# A minibinder against a putative transcriptional regulator from Bacillota

Target sequence, possibly a single domain of the regulator: MQKRRNFFSACRKKKGKQKEVAKDLGISEVYVRMIENGTFNPGRDLMFKMSRYFDEPIEILFPDLYGSREKH

Starting binder: SMSEKVSEFLFSLLKLFSEIKEDLNNNDVRSAEEKLEQARRLFRNFDDGLDESEREELAQDRRAAPGAFERFERAIEAKARELAAQ

The two are predicted to dock like this:
């Protein structure tokens, strides 16, 4: 079951609105919203870009993806 | 409410993480250690206050926090060792 990424959401709110964060990251606002809500997964390059932007490790921002290998 | 309790926890924890990073950047190992201890206590108090339904809902976020504490603990120890060698 997909779940909202609550640490991501908190980090995003500290930086600004989804539109402003999207502009800073060079991606669409819709993409930011889907990632925050856990309905879409960023690719590896974007995941690390977001980690640098928020100054938080990917393990905190994407807890549903960290260490996950259950897909296999 | 669940949303308010969770929001307060997340903002407080992220603030402590930011302050620990700043302390390490300033070579203030003691302050970083104190703040990591505060972060662990904050998490325990939050986690102890959750019922079974809330624990399941927040399982992934709850799973991520201990790893962050371990990473900060290692970073603090590394900084302390670095400073002792100077």
């Amino acid at each position: 079951m997909q779940k909202r990424r609550n640490f991501f959401s908190a980090c995003r709110k500290k930086k600004g609105k989804q539109k402003e964060v999207a502009k800073d990251l060079g991606i669409s606002e819709v993409y930011v919203r889907m990632i925050e809500n856990g309905t879409f997964n960023p690719g590896r390059d974007l995941m690390f870009k977001m980690s640098r932007y928020f100054d938080e490790p990917i393990e905190i921002l994407f807890p549903d993806l960290y260490g996950s290998r259950e897909k296999h | 409410s669940m949303s308010e309790k969770v929001s307060e926890f997340l903002f407080s924890l992220l603030k402590l993480f930011s302050e620990i990073k700043e302390d390490l950047n300033n070579n203030d190992v003691r302050s970083a250690e104190e703040k990591l201890e505060q972060a662990r206590r904050l998490f325990r108090n939050f986690d102890d206050g959750l019922d079974e339904s809330e624990r399941e809902e927040l399982a992934q976020d709850r799973r991520a926090a201990p790893g962050a504490f371990e990473r900060f603990e290692r970073a603090i120890e590394a900084k302390a060792r670095e400073l002792a060698a100077q």

None of these binders was made or assayed, and all structures and binding effects are computed predictions.

## The face of helix 3

The substitution D61Y, in the binder's helix 3, gave a better predicted binder than the starting design. Asp61 had hydrogen-bonded to the target's Asn6 and rested against Asn6 and Phe7. Tyr61 hydrogen-bonded to the backbone of both and lay against the target's Phe7, Ile60 and Pro63, so its ring probably covered nonpolar surface beyond an aspartate's reach. The pose also shifted: the binder's Phe17 gained contacts while its Phe11 and Leu14 lost some. This variant became the baseline.

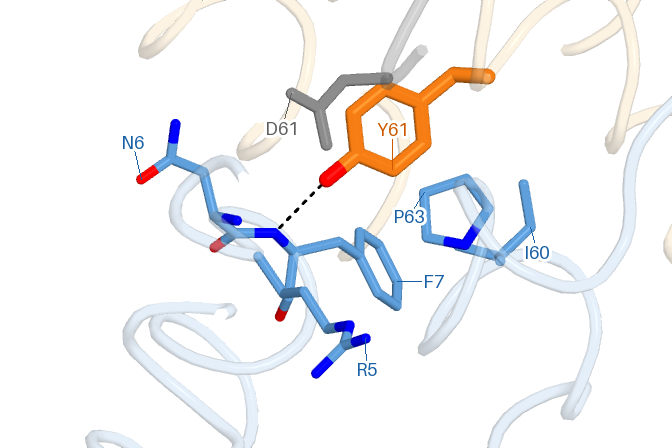
D61Y, with the old side chain in gray, the new one in orange and the target's Arg5, Asn6, Phe7, Ile60 and Pro63 in blue. Only one of the repeated predictions is pictured each time, with dashes for its possible hydrogen bonds; some don't hold up in repeat predictions, and the text doesn't count them.

With Y61H, the modelled interface deteriorated sharply. The variant could not be placed reliably on the target. Histidine is aromatic and can hydrogen-bond, but may have been too short and polar to span the surface that tyrosine covered.

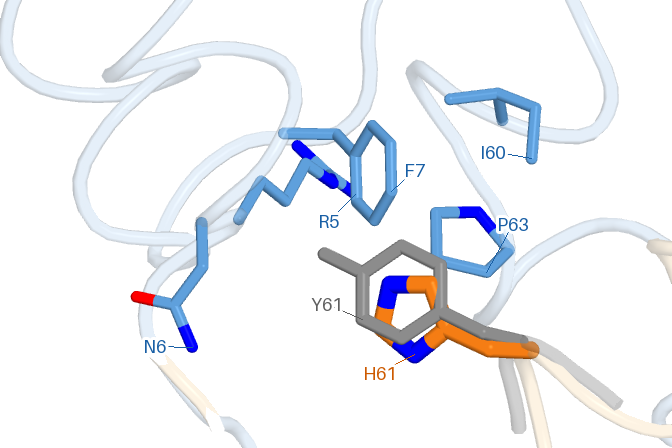
Y61H beside the target's Asn6, Phe7, Ile60 and Pro63.

A64E was predicted to be strongly deleterious. The binder's Ala64 had sat against the target's Glu59 and Pro63, whereas the variant had no dependable binding mode. A glutamate here would plausibly be crowded, and repelled by Glu59.

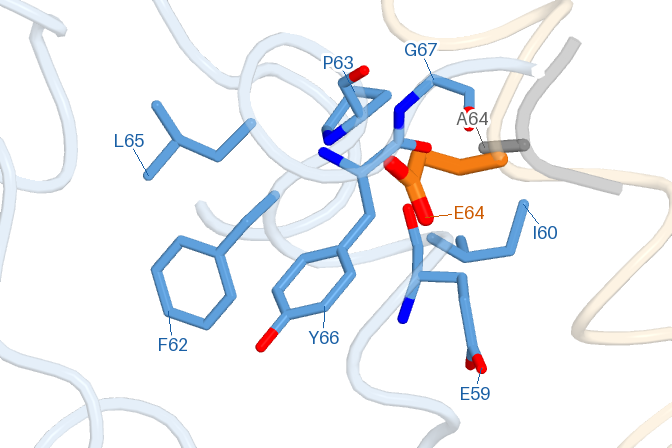
A64E laid onto the earlier design's pose, near the target's Glu59, Ile60 and Pro63.

Predicted affinity was much lower for E57S. The binder's Glu57 had hydrogen-bonded to the target's Asn6, but the shorter serine made no persistent contact. Elsewhere, the binder's Leu10, Phe17 and Ala68 lost touch with the target's Phe7, Pro57 and Ile60, respectively, so the cost may have reflected a general loosening.

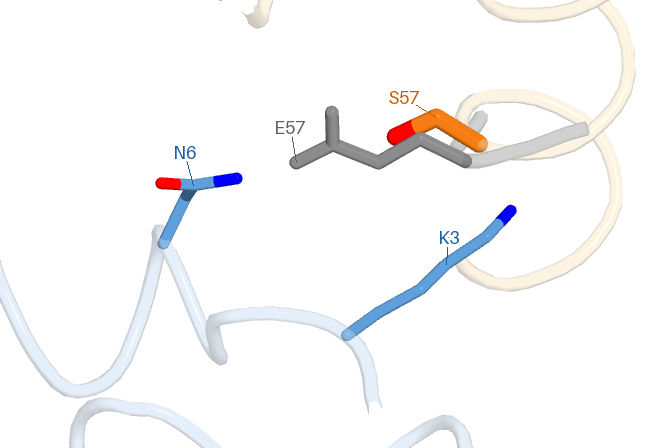
E57S with the target's Lys3 and Asn6.

A68S made a far poorer predicted binder. The methyl group of the binder's Ala68 had nestled against the target's Pro57 and Ile60, which serine only grazed, and the binder's Phe17 and Ala64 also lost contacts. A hydroxyl, costly to strip of water, probably suited this nonpolar spot badly.

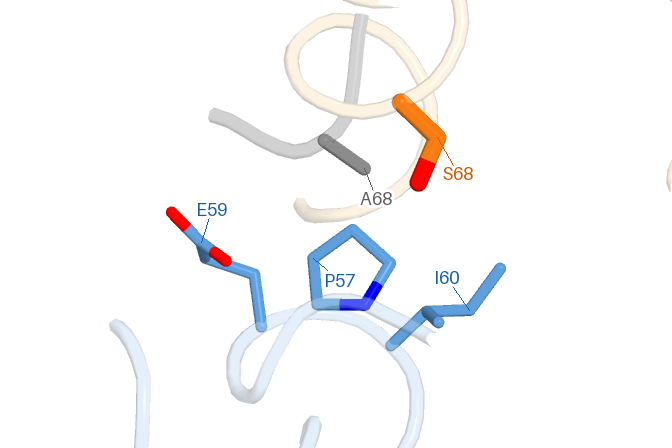
A68S next to the target's Pro57, Glu59 and Ile60.

Y61L was expected to hurt binding severely, and no trustworthy placement emerged. Leucine is hydrophobic but lacks the flat ring and the hydroxyl of the binder's Tyr61, suggesting that nonpolar character alone was insufficient. The baseline still carried only D61Y.

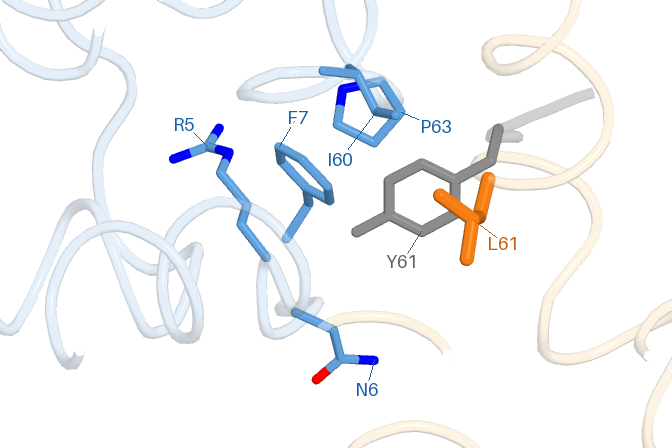
Y61L among the target's Asn6, Phe7, Ile60 and Pro63.

## The face of helix 1

L10F, in the binder's helix 1, improved the modelled interface. Phe10 touched the same target residues as Leu10 had, Asn6 and Phe7. Nearby, the binder's Leu14 gained contacts with the target's Cys11, Lys14 and Glu56, while the binder's Phe17 left the target's Pro57. The larger ring may have fitted Phe7 more fully and settled the helix against the target. The substitution joined D61Y in the baseline.

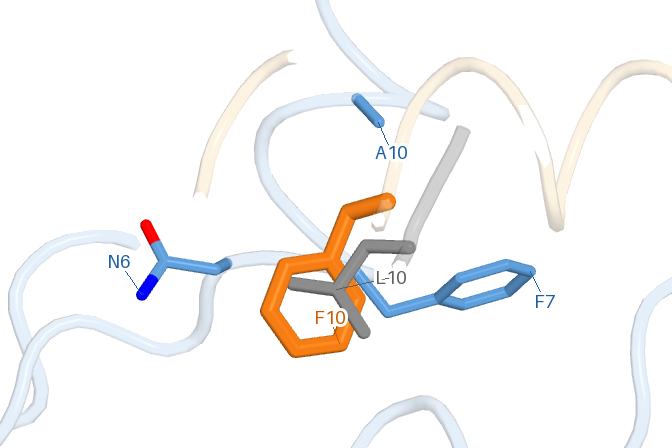
L10F with the target's Asn6, Phe7 and Ala10.

K21Q lowered predicted affinity greatly. The binder's Lys21 had formed salt bridges with the target's Asp55 and Glu56 and a hydrogen bond to the Asp55 backbone. Glutamine merely brushed Asp55, and a new hydrogen bond from the binder's Ser18 to the target's Glu56 did not compensate. This acidic loop appeared to need a positively charged partner.

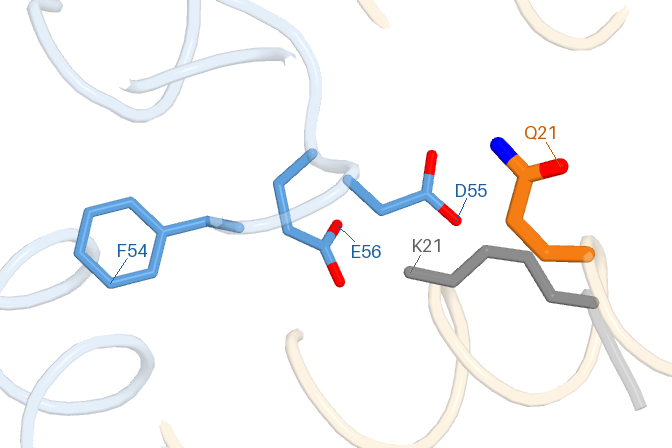
K21Q facing the target's Phe54, Asp55 and Glu56.

The charge reversal K15E was predicted to be neutral and was not adopted. Neither lysine nor glutamate at binder position 15 kept a lasting contact with the target, which probably explains why charge mattered so little here.

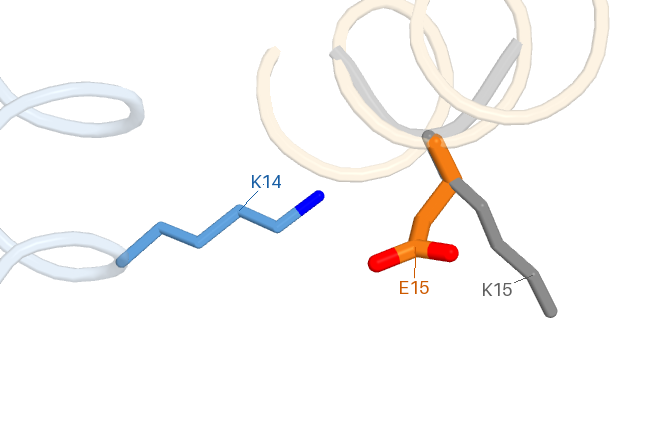
K15E near the target's Lys14.

## The nonpolar contacts of both helices

A68L gave a much poorer predicted binder. The fit of the binder's Ala68 against the target's Pro57 and Ile60 gave way to a complex that could not be modelled with confidence. Taken with A68S, this suggested a site with room for only a small nonpolar group.

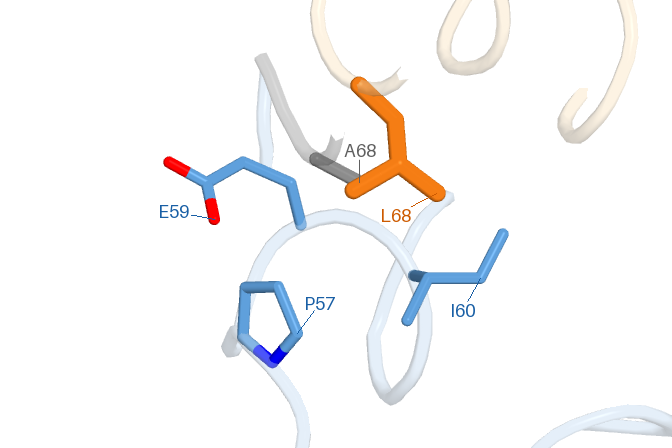
A68L beside the target's Pro57, Glu59 and Ile60.

Y61L, now tried on the baseline containing Phe10, was again predicted to be highly deleterious. The binding mode was once more uncertain, so the change in helix 1 had apparently not made the ring and hydroxyl of the binder's Tyr61 dispensable.

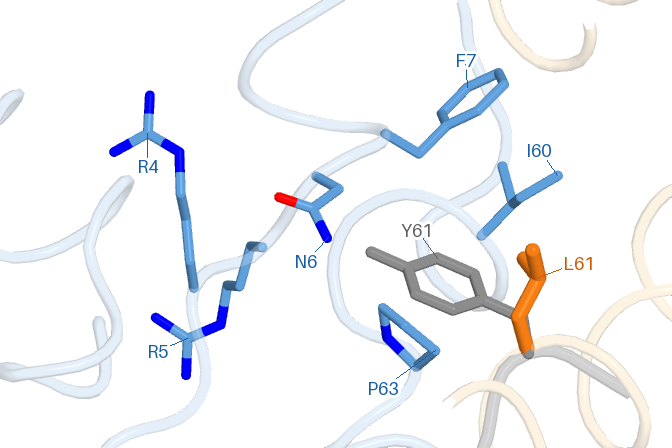
Y61L with the target's Arg4, Arg5, Asn6, Phe7, Ile60 and Pro63.

The modelled interface deteriorated markedly with F10N. Asparagine still touched the target's Asn6 and Phe7, but the binder's Tyr61 lost its hydrogen bond to the Asn6 backbone, and the binder's Leu14 and Arg71 also shed contacts. The order at position 10, phenylalanine over leucine and far over asparagine, suggested that hydrophobic bulk was what suited the target's Phe7.

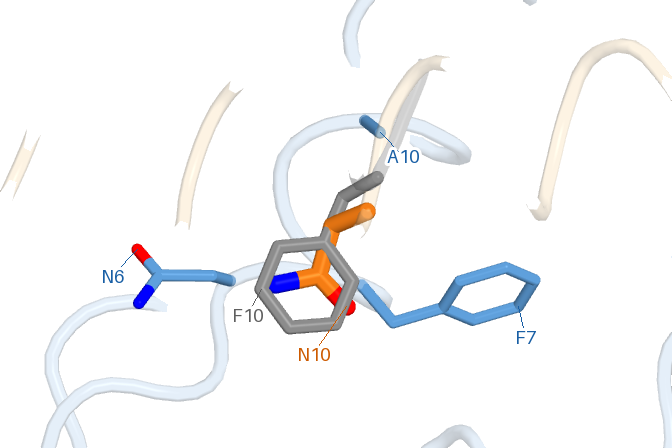
F10N against the target's Asn6, Phe7 and Ala10.

The reversion Y61D was expected to hurt considerably. Aspartate kept the hydrogen bonds to the backbone of the target's Asn6 and Phe7 and added another to Asn6, but no longer reached the target's Ile60 or Pro63. The binder's Phe17 also withdrew from the target's Phe7 and Glu56. Hydrogen bonding alone thus seemed insufficient: of the residues tried here, only tyrosine was seen to combine it with broad nonpolar contact.

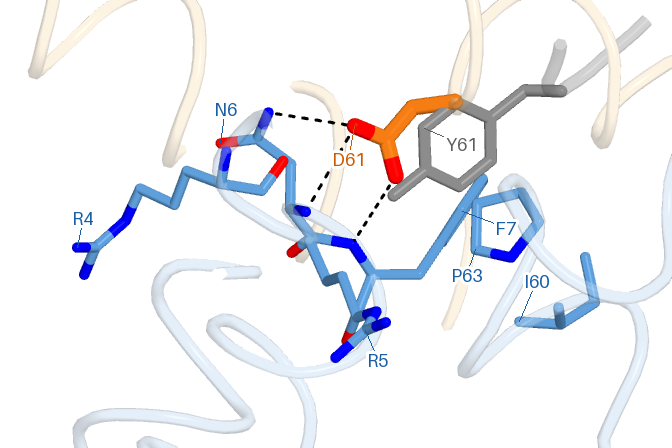
Y61D among the target's Arg4, Arg5, Asn6, Phe7, Ile60 and Pro63.

## The early turns of helix 3

S53D left predicted affinity essentially unchanged, and the baseline kept serine. The binder's Ser53 had no sustained contact, and aspartate only skimmed the target's Lys3. Opposite charges meeting so loosely, probably in water, would be expected to add little.

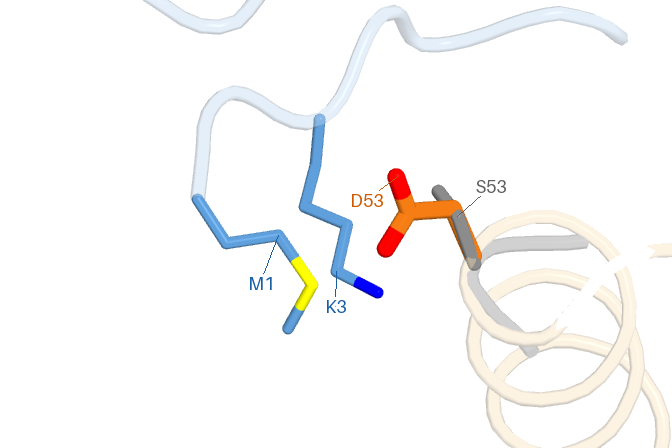
S53D near the target's Met1 and Lys3.

Q60D was predicted to be beneficial. The binder's Gln60 had touched the target's Asp64, and the shorter aspartate lay against both Pro63 and Asp64. A closer fit to the proline may have helped, but the contacts did not fully explain the gain. An acid now sat beside an acid, the binder's Glu57 lost its hydrogen bond to the target's Asn6, and the binder's Tyr61 lost its ring contact with the target's Phe7. Q60D was carried into the baseline.

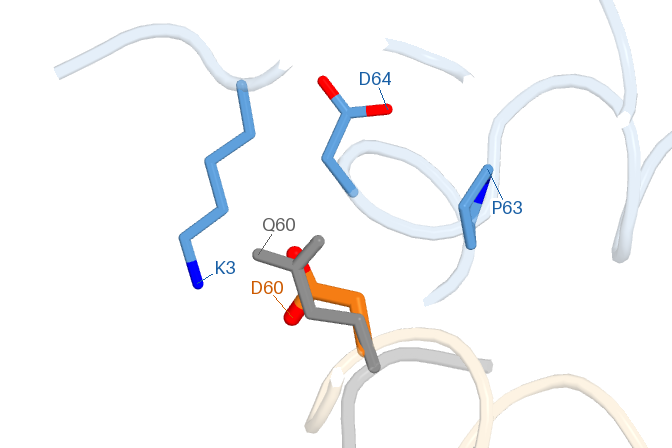
Q60D with the target's Lys3, Pro63 and Asp64.

## The middle of helix 1

L14V was a poorer predicted binder. The binder's Leu14 had stretched across the target's Phe7, Ala10, Cys11, Lys14 and Glu56, and valine fell short of Lys14 and Glu56. The binder's Phe17 and Tyr61 both lost contact with the target's Ile60, although Tyr61 regained Phe7. A shorter side chain, also less favorable in a helix, probably filled this space less well. Leucine was retained.

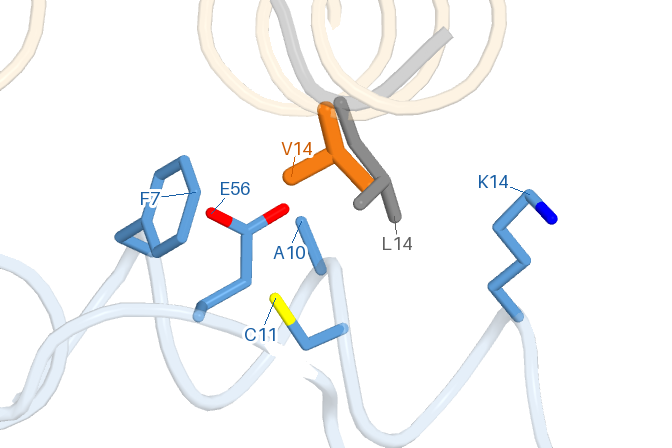
L14V beside the target's Phe7, Ala10, Cys11, Lys14 and Glu56.

## The interface as a whole

The best design combined L10F/Q60D/D61Y. It was a far better predicted binder than the starting design, and its interface was modelled with confidence.

Final binder: SMSEKVSEFFFSLLKLFSEIKEDLNNNDVRSAEEKLEQARRLFRNFDDGLDESEREELADYRRAAPGAFERFERAIEAKARELAAQ

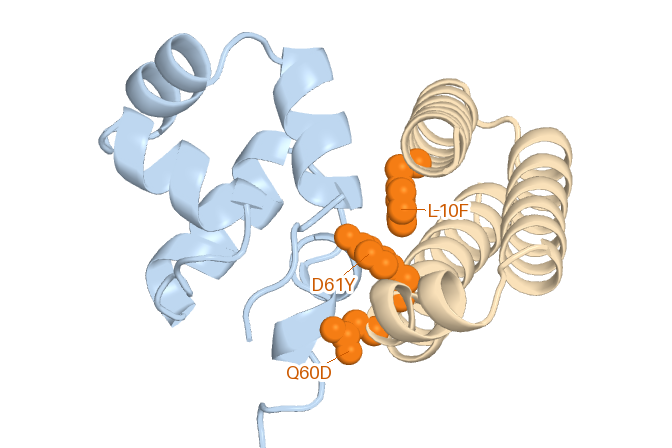
The final complex, with the target in pale blue, the binder in pale orange and the side chains that differ from the start as orange spheres.

The predictions favored a binder that covered the target's Phe7, Pro57, Ile60 and Pro63 with well-fitted nonpolar groups. On the binder's helix 1, this meant an aromatic ring at position 10 and the reach of leucine at 14. The binder's Leu13 and Phe17 also met the target's Phe7, though neither was varied. On helix 3, position 61 called for tyrosine, which joined backbone hydrogen bonds to contact with the target's Ile60 and Pro63. Alanine was favored at binder positions 64 and 68, where the helix ran close to the target.

Among polar residues, the predictions favored lysine at binder position 21, opposite the target's Asp55 and Glu56, and aspartate over glutamine at 60. Glutamate was preferred to serine at 57, although its hydrogen bond did not persist in the final design. The binder's Arg71 paired with the target's Glu59 but was never varied, and the substitutions at binder positions 15 and 53 made little difference.

The changes to avoid, by these predictions, were replacing the binder's Tyr61, putting a small polar residue at 10, shortening Leu14 or Glu57, removing the charge at 21, and adding bulk or polarity at 64 or 68.